Mutating an antibody Fv against a short chain dehydrogenase

The target is a short chain dehydrogenase from the Terrabacteria group: METTQKIALVTGGSRGLGRNSAIALSRKGIDVIVTYHTRKDEAESVVKEIEGNGRKAAALQLDAGDVSSFEAFESKLSNVHLEAFA

The starting Fv, numbered sequentially along each chain, is: VH: QVQLQQSGAELARPGASVKLSCKATGYTFTDYIIQWVKQRPGQGMEWIGAINPYYGATRYTQKFKGKATLTADKSSSTAFMQLRSLASEDSAVYYCAREPSIFKKSDDTYWGQGTTLTVSS VL: QAVVTQESALTTSPGETVTLTCRSSTGAITKYNDVNWVQEKPDHLFTGLIGGISNRNPGVPARFSGSLIGDKAALTITGAQTEDEAIYFCALLYKTHWVFGGGTKLTVL

Folding the sequences together gives this model.
């Protein structure tokens, strides 16, 4: 009866292969979180495209060189139950 | 207009369980997270946990694991918190609140009016 | 184990600017963190003011603003009014849960 909705985390999903993967996942009915380091505008563009496919999406900053970025990232993920990672 | 309407005051005996409700109106229920907070005089505000109604995912502060169970009913747009093995320290006012969402660009928060729970013998 | 610290009480006068602060025991509050500010008025009336450090809720008067000051989050009331007399809580998202400060009682005389 209850259906578990899938969600994927695509690291580096704001451009290139990551972007293409994020969009392809959304076409398969998968909600997507993409990460970006500095280019929030590119990540938000991917989010808008995924939302245009009828799926939920978010862009989340992840700076591998900044510990506070990791802690904040993990905190924000806590309000989503991720069943799979890309 | 966003509104969180909580169930009425509860009086319970030690060892019992109670289920508190929080009905959401004025927005798409599955787009936001519902958090729960406990307030006792002199104890401040304690965050209990939260539920994402879309995924069914829950989070709890360690103190409340095993004490509180959060559920949500999408069809009635209602979140629930069950408190088990009630003791006097569970007497408090319990609030539900809409937590800002990772998927929505709104950072708005909205609070219910609170439900008073009194546990007495 | 995070502890969030706020001034226990502040007194201001109508028309004055007052700033309430919110400090974390775990380190600086940065632009990566989420901080909410909530107003409590008598009879348990809670009103969300600020989310995401600086984003004012709809309907909240423009005199309320959220910011970072140094390593702390801050709530500033520019031109305080008598109806602003209340208890103000900040909450910091830490790991998997929100941590509330002890609240600041603001008196407007």
């Amino acid at each position: 009866m209850e259906t578990t909705q899938k969600i994927a985390l695509v690291t580096g999903g704001s451009r290139g292969l990551g972007r293409n993967s994020a969009i392809a996942l959304s076409r398969k009915g998968i909600d997507v979180i993409v990460t970006y380091h500095t280019r929030k505008d590119e990540a938000e563009s991917v989010v808008k495209e995924i939302e245009g496919n009828g799926r939920k999406a978010a862009a989340l900053q992840l700076d591998a060189g900044d510990v506070s970025s990791f802690e904040a990232f993990e905190s924000k993920l806590s309000n989503v139950h991720l069943e799979a990672f890309a | 207009q966003v509104q969180l309407q909580q169930s009425g005051a509860e009086l319970a005996r030690p060892g019992a369980s109670v289920k508190l409700s929080c009905k959401a109106t004025g927005y798409t229920f599955t787009d936001y997270i519902i958090q729960w907070v406990k307030q006792r005089p002199g104890q401040g505000m304690e965050w209990i946990g939260a539920i994402n109604p879309y995924y069914g995912a829950t989070r709890y502060t360690q103190k409340f694991k095993g004490k509180a169970t959060l559920t949500a009913d999408k069809s009635s747009s209602t979140a629930f918190m069950q408190l088990r093995s009630l003791a006097s320290e569970d007497s408090a006012v319990y609030y539900c609140a809409r937590e800002p969402s990772i998927f929505k660009k709104s950072d708005d928060t909205y609070w219910g009016q609170g439900t008073t729970l009194t546990v007495s013998s | 184990q995070a502890v969030v610290t706020q001034e226990s009480a502040l007194t201001t006068s109508p028309g004055e600017t007052v700033t309430l602060t919110c400090r974390s025991s775990t380190g600086a509050i940065t632009k990566y963190n989420d901080v909410n500010w909530v107003q409590e008025k008598p009879d348990h009336l809670f009103t969300g003011l600020i989310g995401g450090i600086s984003n004012r809720n709809p309907g909240v008067p423009a005199r309320f603003s959220g910011s970072l000051i140094g390593d702390k989050a801050a709530l500033t009331i520019t031109g305080a009014q008598t109806e602003d007399e209340a208890i103000y809580f900040c909450a910091l998202l830490y790991k998997t849960h929100w941590v509330f400060g002890g609240g600041t009682k603001l008196t407007v005389l």

All structures and binding outcomes described here come from computation, not measurement.

Round 1 mutates heavy-chain Phe103 to Leu in CDR-H3 and light-chain Thr96 to Ser in CDR-L3. The phenylalanine lies against target Ile7, Lys56, Ala57 and Ala58, and the threonine against target Ser78. The pair is predicted to strengthen binding, and this design becomes the current lead. The pose shifts: Leu103 meets target Lys56, Val80, Glu83 and Ala84, while Ser96 hydrogen-bonds to target Ser75 and Ser78. New contacts around target Leu82 and Glu83 may outweigh a lost salt bridge to target Lys56, though neither mutation can be credited alone.

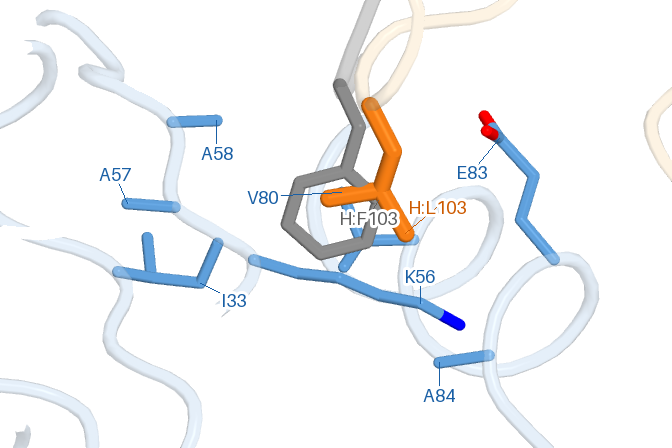
Heavy-chain Phe103 (gray) to Leu (orange), with target residues including Lys56, Val80 and Glu83 in blue. Throughout, dashed lines are the polar contacts of just the one model drawn; the text follows the consensus of the predictions, so the two can differ.

Round 2 changes light-chain Ser96, with its hydrogen bonds to target Ser75 and Ser78, to Glu. The variant is a poorer predicted binder and is dropped. Glutamate makes neither bond, and neighboring light-chain Lys95 loses target Glu71. A long, charged side chain probably keeps the loop from settling against the target helix.

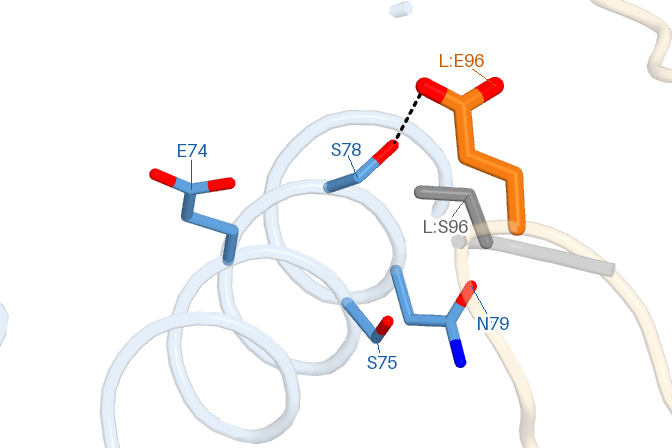
Light-chain Ser96 to Glu beside target Ser75, Ser78 and Asn79.

Round 3 combines heavy-chain Arg59 to Thr in CDR-H2 with heavy-chain Ser101 to Thr in CDR-H3. The arginine hydrogen-bonds to target Ser78 and Asn79 and rests on Leu82; the serine bonds to target Glu83. By the model, this design is far less likely to bind, so the current lead stays. Both threonines merely graze the target. Threonine presumably lacks arginine's reach, and its extra methyl may also disturb position 101.

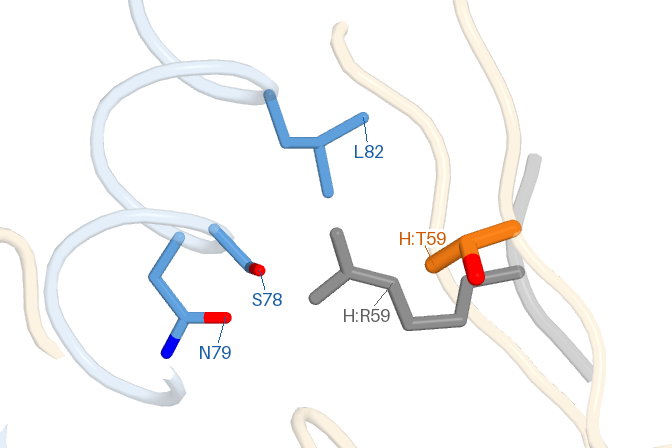
Heavy-chain Arg59 to Thr near target Ser78, Asn79 and Leu82.

In round 4, light-chain Leu93, a CDR-L3 residue touching target Ser75, changes to Trp. A much weaker binder is expected, and the leucine is kept. Tryptophan bonds to the backbone of target Ser75 and reaches Asn79, but heavy-chain Arg59 loses its bond to that asparagine. The large ring may crowd a spot where both antibody chains meet the helix.

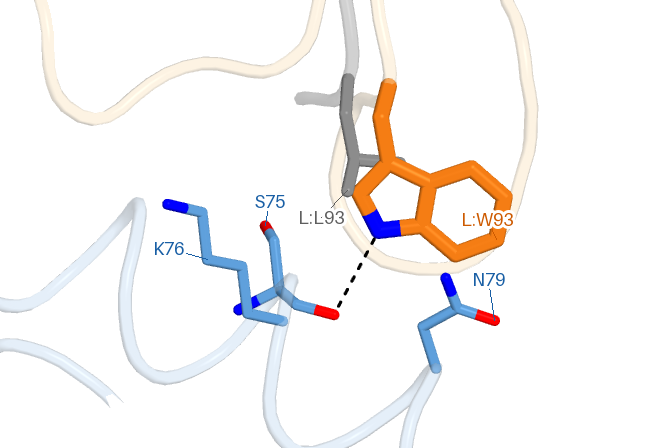
Light-chain Leu93 to Trp with target Ser75, Lys76 and Asn79.

Round 5 mutates heavy-chain Ser101 to Asp and Leu103 to Val. Both old residues contact target Glu83, and the leucine also touches target Lys56, Val80 and Ala84. The result is inferior by the score and is set aside. Asp101 finds no lasting partner, Val103 touches only target Ala58, and the pose shifts, recovering some starting contacts. Repulsion from target Glu83 and valine's shorter reach could both contribute.

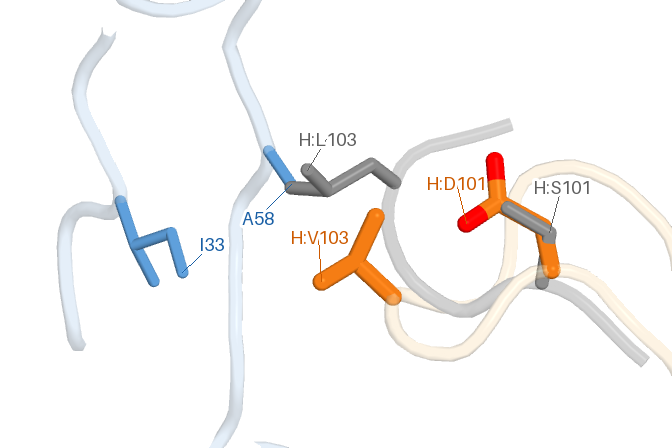
Heavy-chain Leu103 to Val and Ser101 to Asp near target Ile33 and Ala58, with the old binder overlaid on the new pose.

Round 6 changes heavy-chain Arg59 to Leu, Ser101 to Tyr and Leu103 to Lys. Together, the old residues hold the helical stretch from target Ser78 to Ala84. These mutations are predicted to weaken binding greatly, and none is kept. The variant cannot be placed reliably on the target, so contacts cannot explain the result.

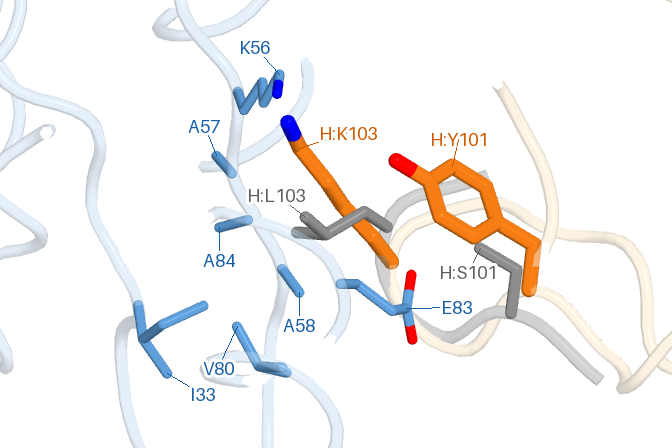
Heavy-chain Leu103 to Lys and Ser101 to Tyr, overlaid on the earlier pose near target Lys56, Val80 and Glu83.

Round 7 mutates heavy-chain Arg59 to Tyr, light-chain Asp34 to Gln and light-chain Tyr94 to Arg. The arginine bonds to target Ser78 and Asn79, the aspartate pairs with target Lys76, and the tyrosine leans on target Glu71. This is a far poorer predicted binder, leaving the current lead unchanged. Arg94 gains a salt bridge to target Glu71, but Gln34 gives one up and Tyr59 only brushes target Leu82. The new charge pair apparently cannot repay the losses.

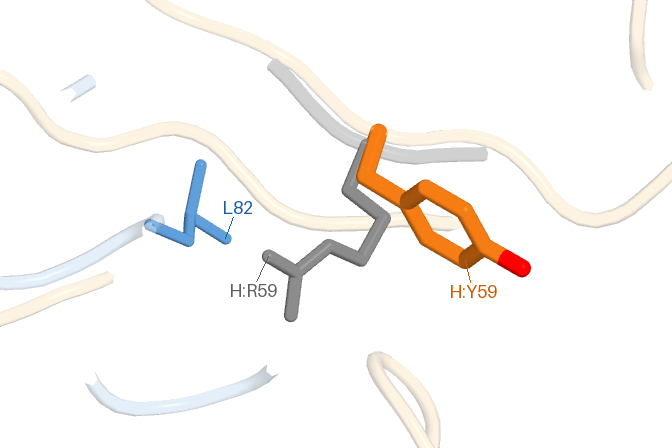
Heavy-chain Arg59 to Tyr near target Leu82, with the old binder overlaid on the new pose.

Round 8 changes light-chain Lys31, in faint contact with target Gln61 from CDR-L1, to Glu. The model finds this design more likely to bind, and it becomes the current lead. Glutamate's contact is just as faint, so contacts do not explain the gain. A longer-range effect of reversing the charge is possible.

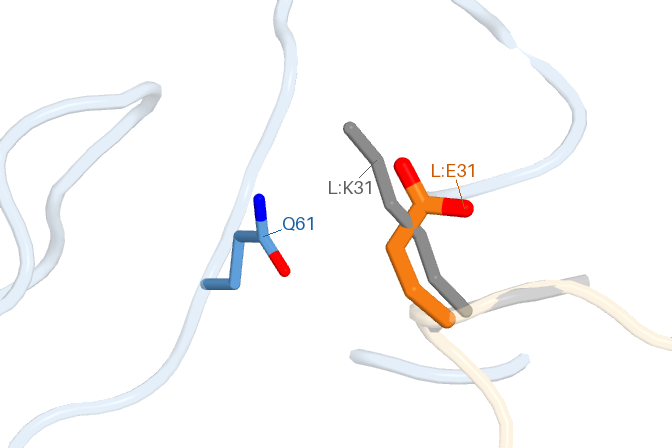
Light-chain Lys31 to Glu beside target Gln61.

Round 9 brings heavy-chain Thr58 to Gly, heavy-chain Ile102 to Val and light-chain Tyr94 to Asp. The threonine grazes target Leu82, the isoleucine's side chain meets target Lys76 and Val80, and the tyrosine touches target Glu71. Far inferior by the score, the variant is discarded. Val102 loses target Lys76, Asp94 leaves target Glu71, and heavy-chain Arg59 loses its bond to the target backbone. Glycine may loosen the arginine's support, while aspartate may be repelled by the glutamate.

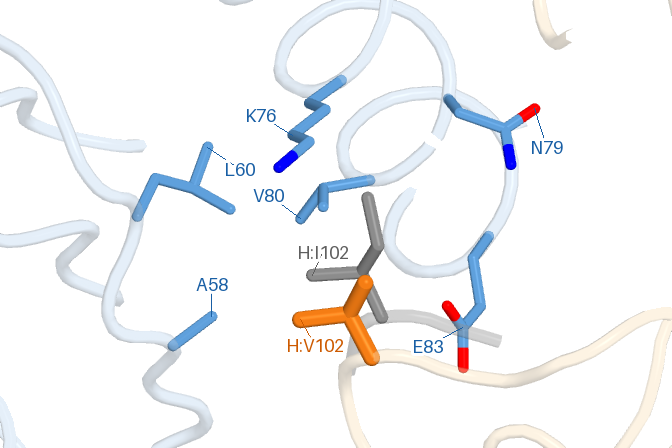
Heavy-chain Ile102 to Val among target Leu60, Lys76, Val80 and Glu83.

Round 10 mutates heavy-chain Arg59 to His, light-chain Tyr32 to Trp and light-chain Ser96 to Thr. The arginine and serine both bond to target Ser78, while the CDR-L1 tyrosine covers target Gln61, Asp63 and Ser69. Binding is predicted to weaken sharply, and the current lead stands. Trp32 keeps the tyrosine's contacts and adds a bond to target Asp66, but His59 and Thr96 make no hydrogen bonds to the helix. Those losses probably dominate.

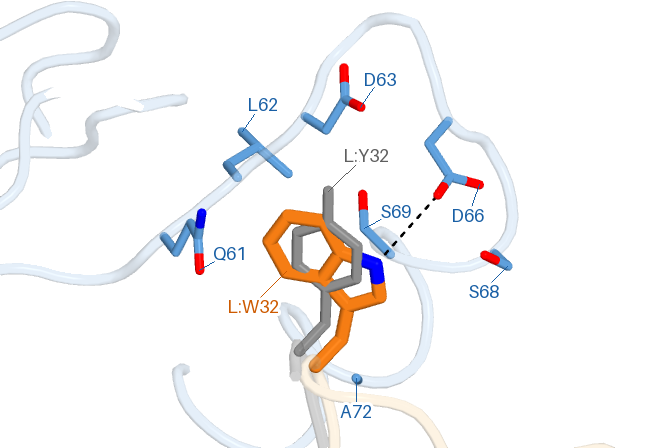
Light-chain Tyr32 to Trp with target Gln61, Asp63, Asp66 and Ser69.

Round 11 changes heavy-chain Asn52 to Ser, Tyr55 to Lys and Pro100 to Gly. In CDR-H2, the asparagine bonds to the backbone of target Leu82 and Glu83, and the tyrosine contacts target Gln5 and Ala84 through Ala86. The CDR-H3 proline has no stable contact. The combination is expected to be a stronger binder and becomes the current lead. Ser52 keeps the backbone bonds and also nestles against both residues. Lys55 sits near the like-charged target Lys6, and Gly100 remains unengaged. A closer serine fit or a freer loop may help, but the effects are not separated.

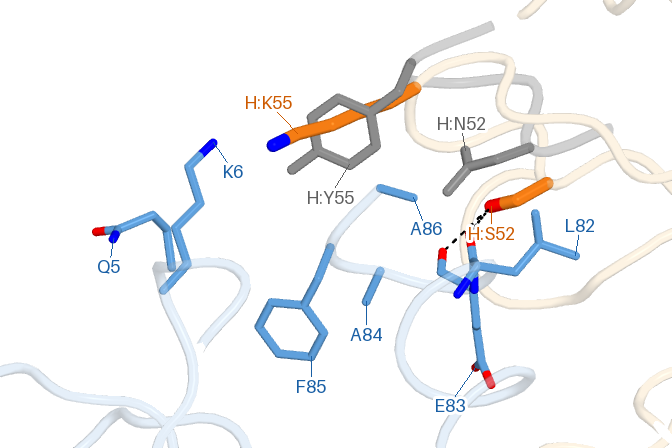
Heavy-chain Tyr55 to Lys and Asn52 to Ser near target Gln5, Lys6, Leu82 and Glu83.

Round 12 pairs heavy-chain Ser52 to Asn with heavy-chain Lys105 to Gly. The serine fits against target Leu82 and Glu83; the CDR-H3 lysine forms a salt bridge with target Glu51 and bonds to the backbone of target Ala57. The design is a much poorer predicted binder and is dropped. Asn52 keeps its backbone bonds without the close packing, and Gly105 loses both interactions. Removing the lysine plausibly costs an anchor, although the reversion may share responsibility.

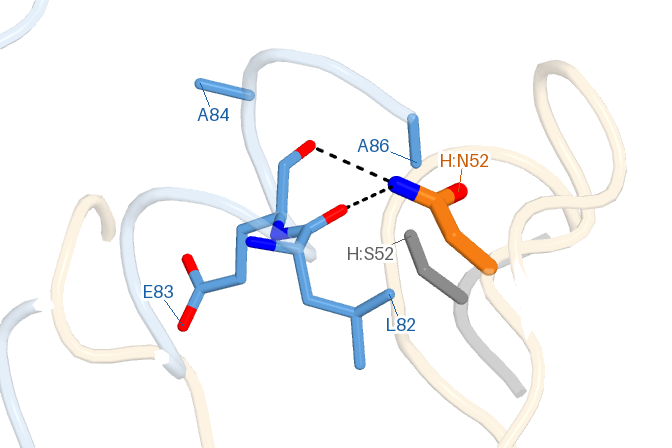
Heavy-chain Ser52 to Asn beside target Leu82, Glu83, Ala84 and Ala86.

Round 13 mutates light-chain Leu93, still against target Ser75, to Tyr. By the model, binding is less likely, so the leucine stays. Like tryptophan, tyrosine bonds to the target backbone and reaches target Asn79, while heavy-chain Arg59 loses its bond there. Again, a ring seems to gain contacts at a neighbor's expense.

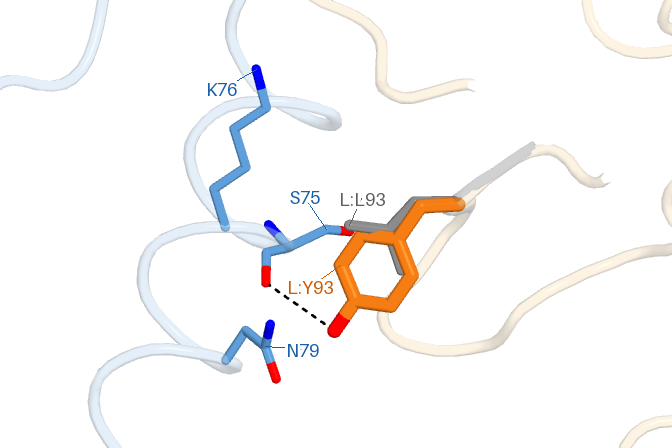
Light-chain Leu93 to Tyr with target Ser75, Lys76 and Asn79.

Round 14 changes heavy-chain Ile102 to Asn and light-chain Asn55 to Asp. The isoleucine touches target Leu60, Lys76 and Val80, whereas the CDR-L2 asparagine has no lasting target partner. The pair is superior by the score and gives the new current lead. Asn102 retains only target Leu60, Asp55 stays unengaged, and heavy-chain Leu103 gains target Ala57. These contacts offer no clear explanation.

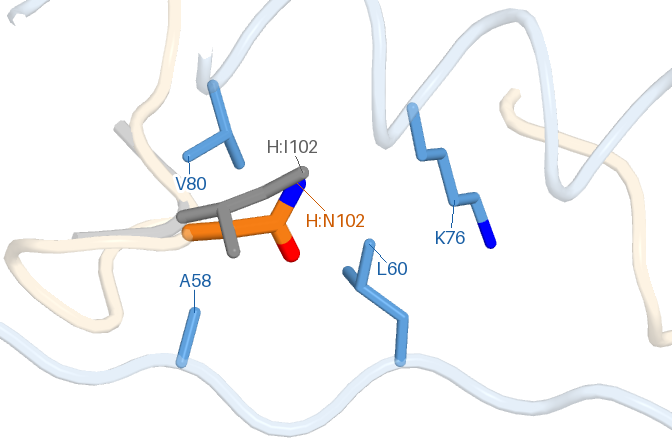
Heavy-chain Ile102 to Asn among target Ala58, Leu60, Lys76 and Val80.

Round 15 mutates heavy-chain Asn102 to Ile and light-chain Leu93 to Phe, replacing residues that touch target Leu60 and Ser75, respectively. The variant is expected to be a weaker binder and is not kept. Ile102 regains target Lys76 and Val80, and Phe93 reaches target Asn79, but heavy-chain Arg59 loses target Leu82. Aromatic crowding would fit the earlier results, though the reversion could matter too.

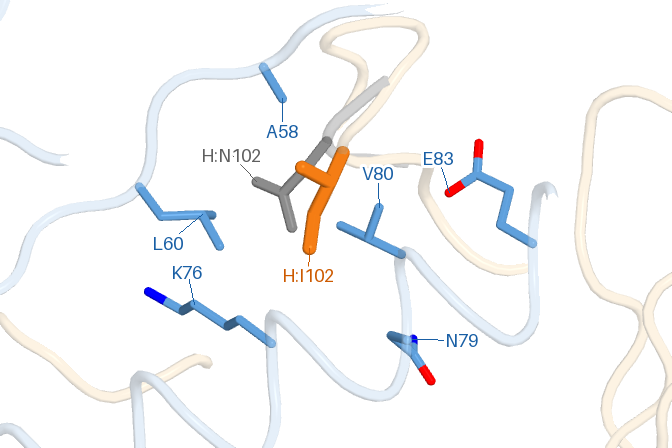
Heavy-chain Asn102 to Ile near target Leu60, Lys76, Asn79 and Val80.

The best design is the one from round 14, a far better predicted binder than the start: VH: QVQLQQSGAELARPGASVKLSCKATGYTFTDYIIQWVKQRPGQGMEWIGAISPYKGATRYTQKFKGKATLTADKSSSTAFMQLRSLASEDSAVYYCAREGSNLKKSDDTYWGQGTTLTVSS VL: QAVVTQESALTTSPGETVTLTCRSSTGAITEYNDVNWVQEKPDHLFTGLIGGISDRNPGVPARFSGSLIGDKAALTITGAQTEDEAIYFCALLYKSHWVFGGGTKLTVL

It carries heavy-chain Asn52 to Ser, Tyr55 to Lys, Pro100 to Gly, Ile102 to Asn and Phe103 to Leu, plus light-chain Lys31 to Glu, Asn55 to Asp and Thr96 to Ser.

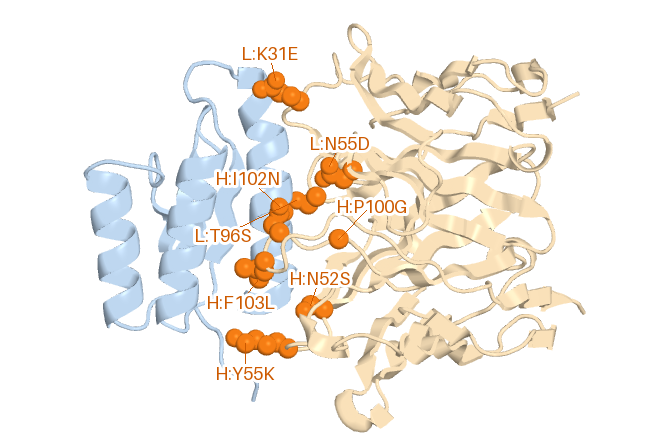
The final complex, with the target pale blue, the binder pale orange and the mutated side chains as orange spheres.

The predictions favor a binder that follows the target's helical surface from Glu71 to Ala84 with well-placed hydrogen bonds. On the heavy chain, that means a long donor, Arg59, for target Ser78 and Asn79, small polar Ser52 and Ser101 near target Glu83, and aliphatic Leu103 against target Val80. Beyond the helix, positive heavy-chain Lys105 pairs with target Glu51. On the light chain, Tyr94 and Lys95 hold target Glu71, Leu93 and small Ser96 fit around target Ser75, and aromatic Tyr32 covers the patch near target Gln61. Glutamate is preferred to lysine at light-chain position 31, for reasons the contacts leave open.

The predictions disfavor aromatic rings at light-chain position 93 and glutamate at light-chain position 96. Every design replacing heavy-chain Arg59, Ser101 or Lys105, or light-chain Tyr94, is also inferior by the score, though always alongside other mutations. Against this target, the model generally favors preserving the existing polar network over adding contacts with bulkier side chains.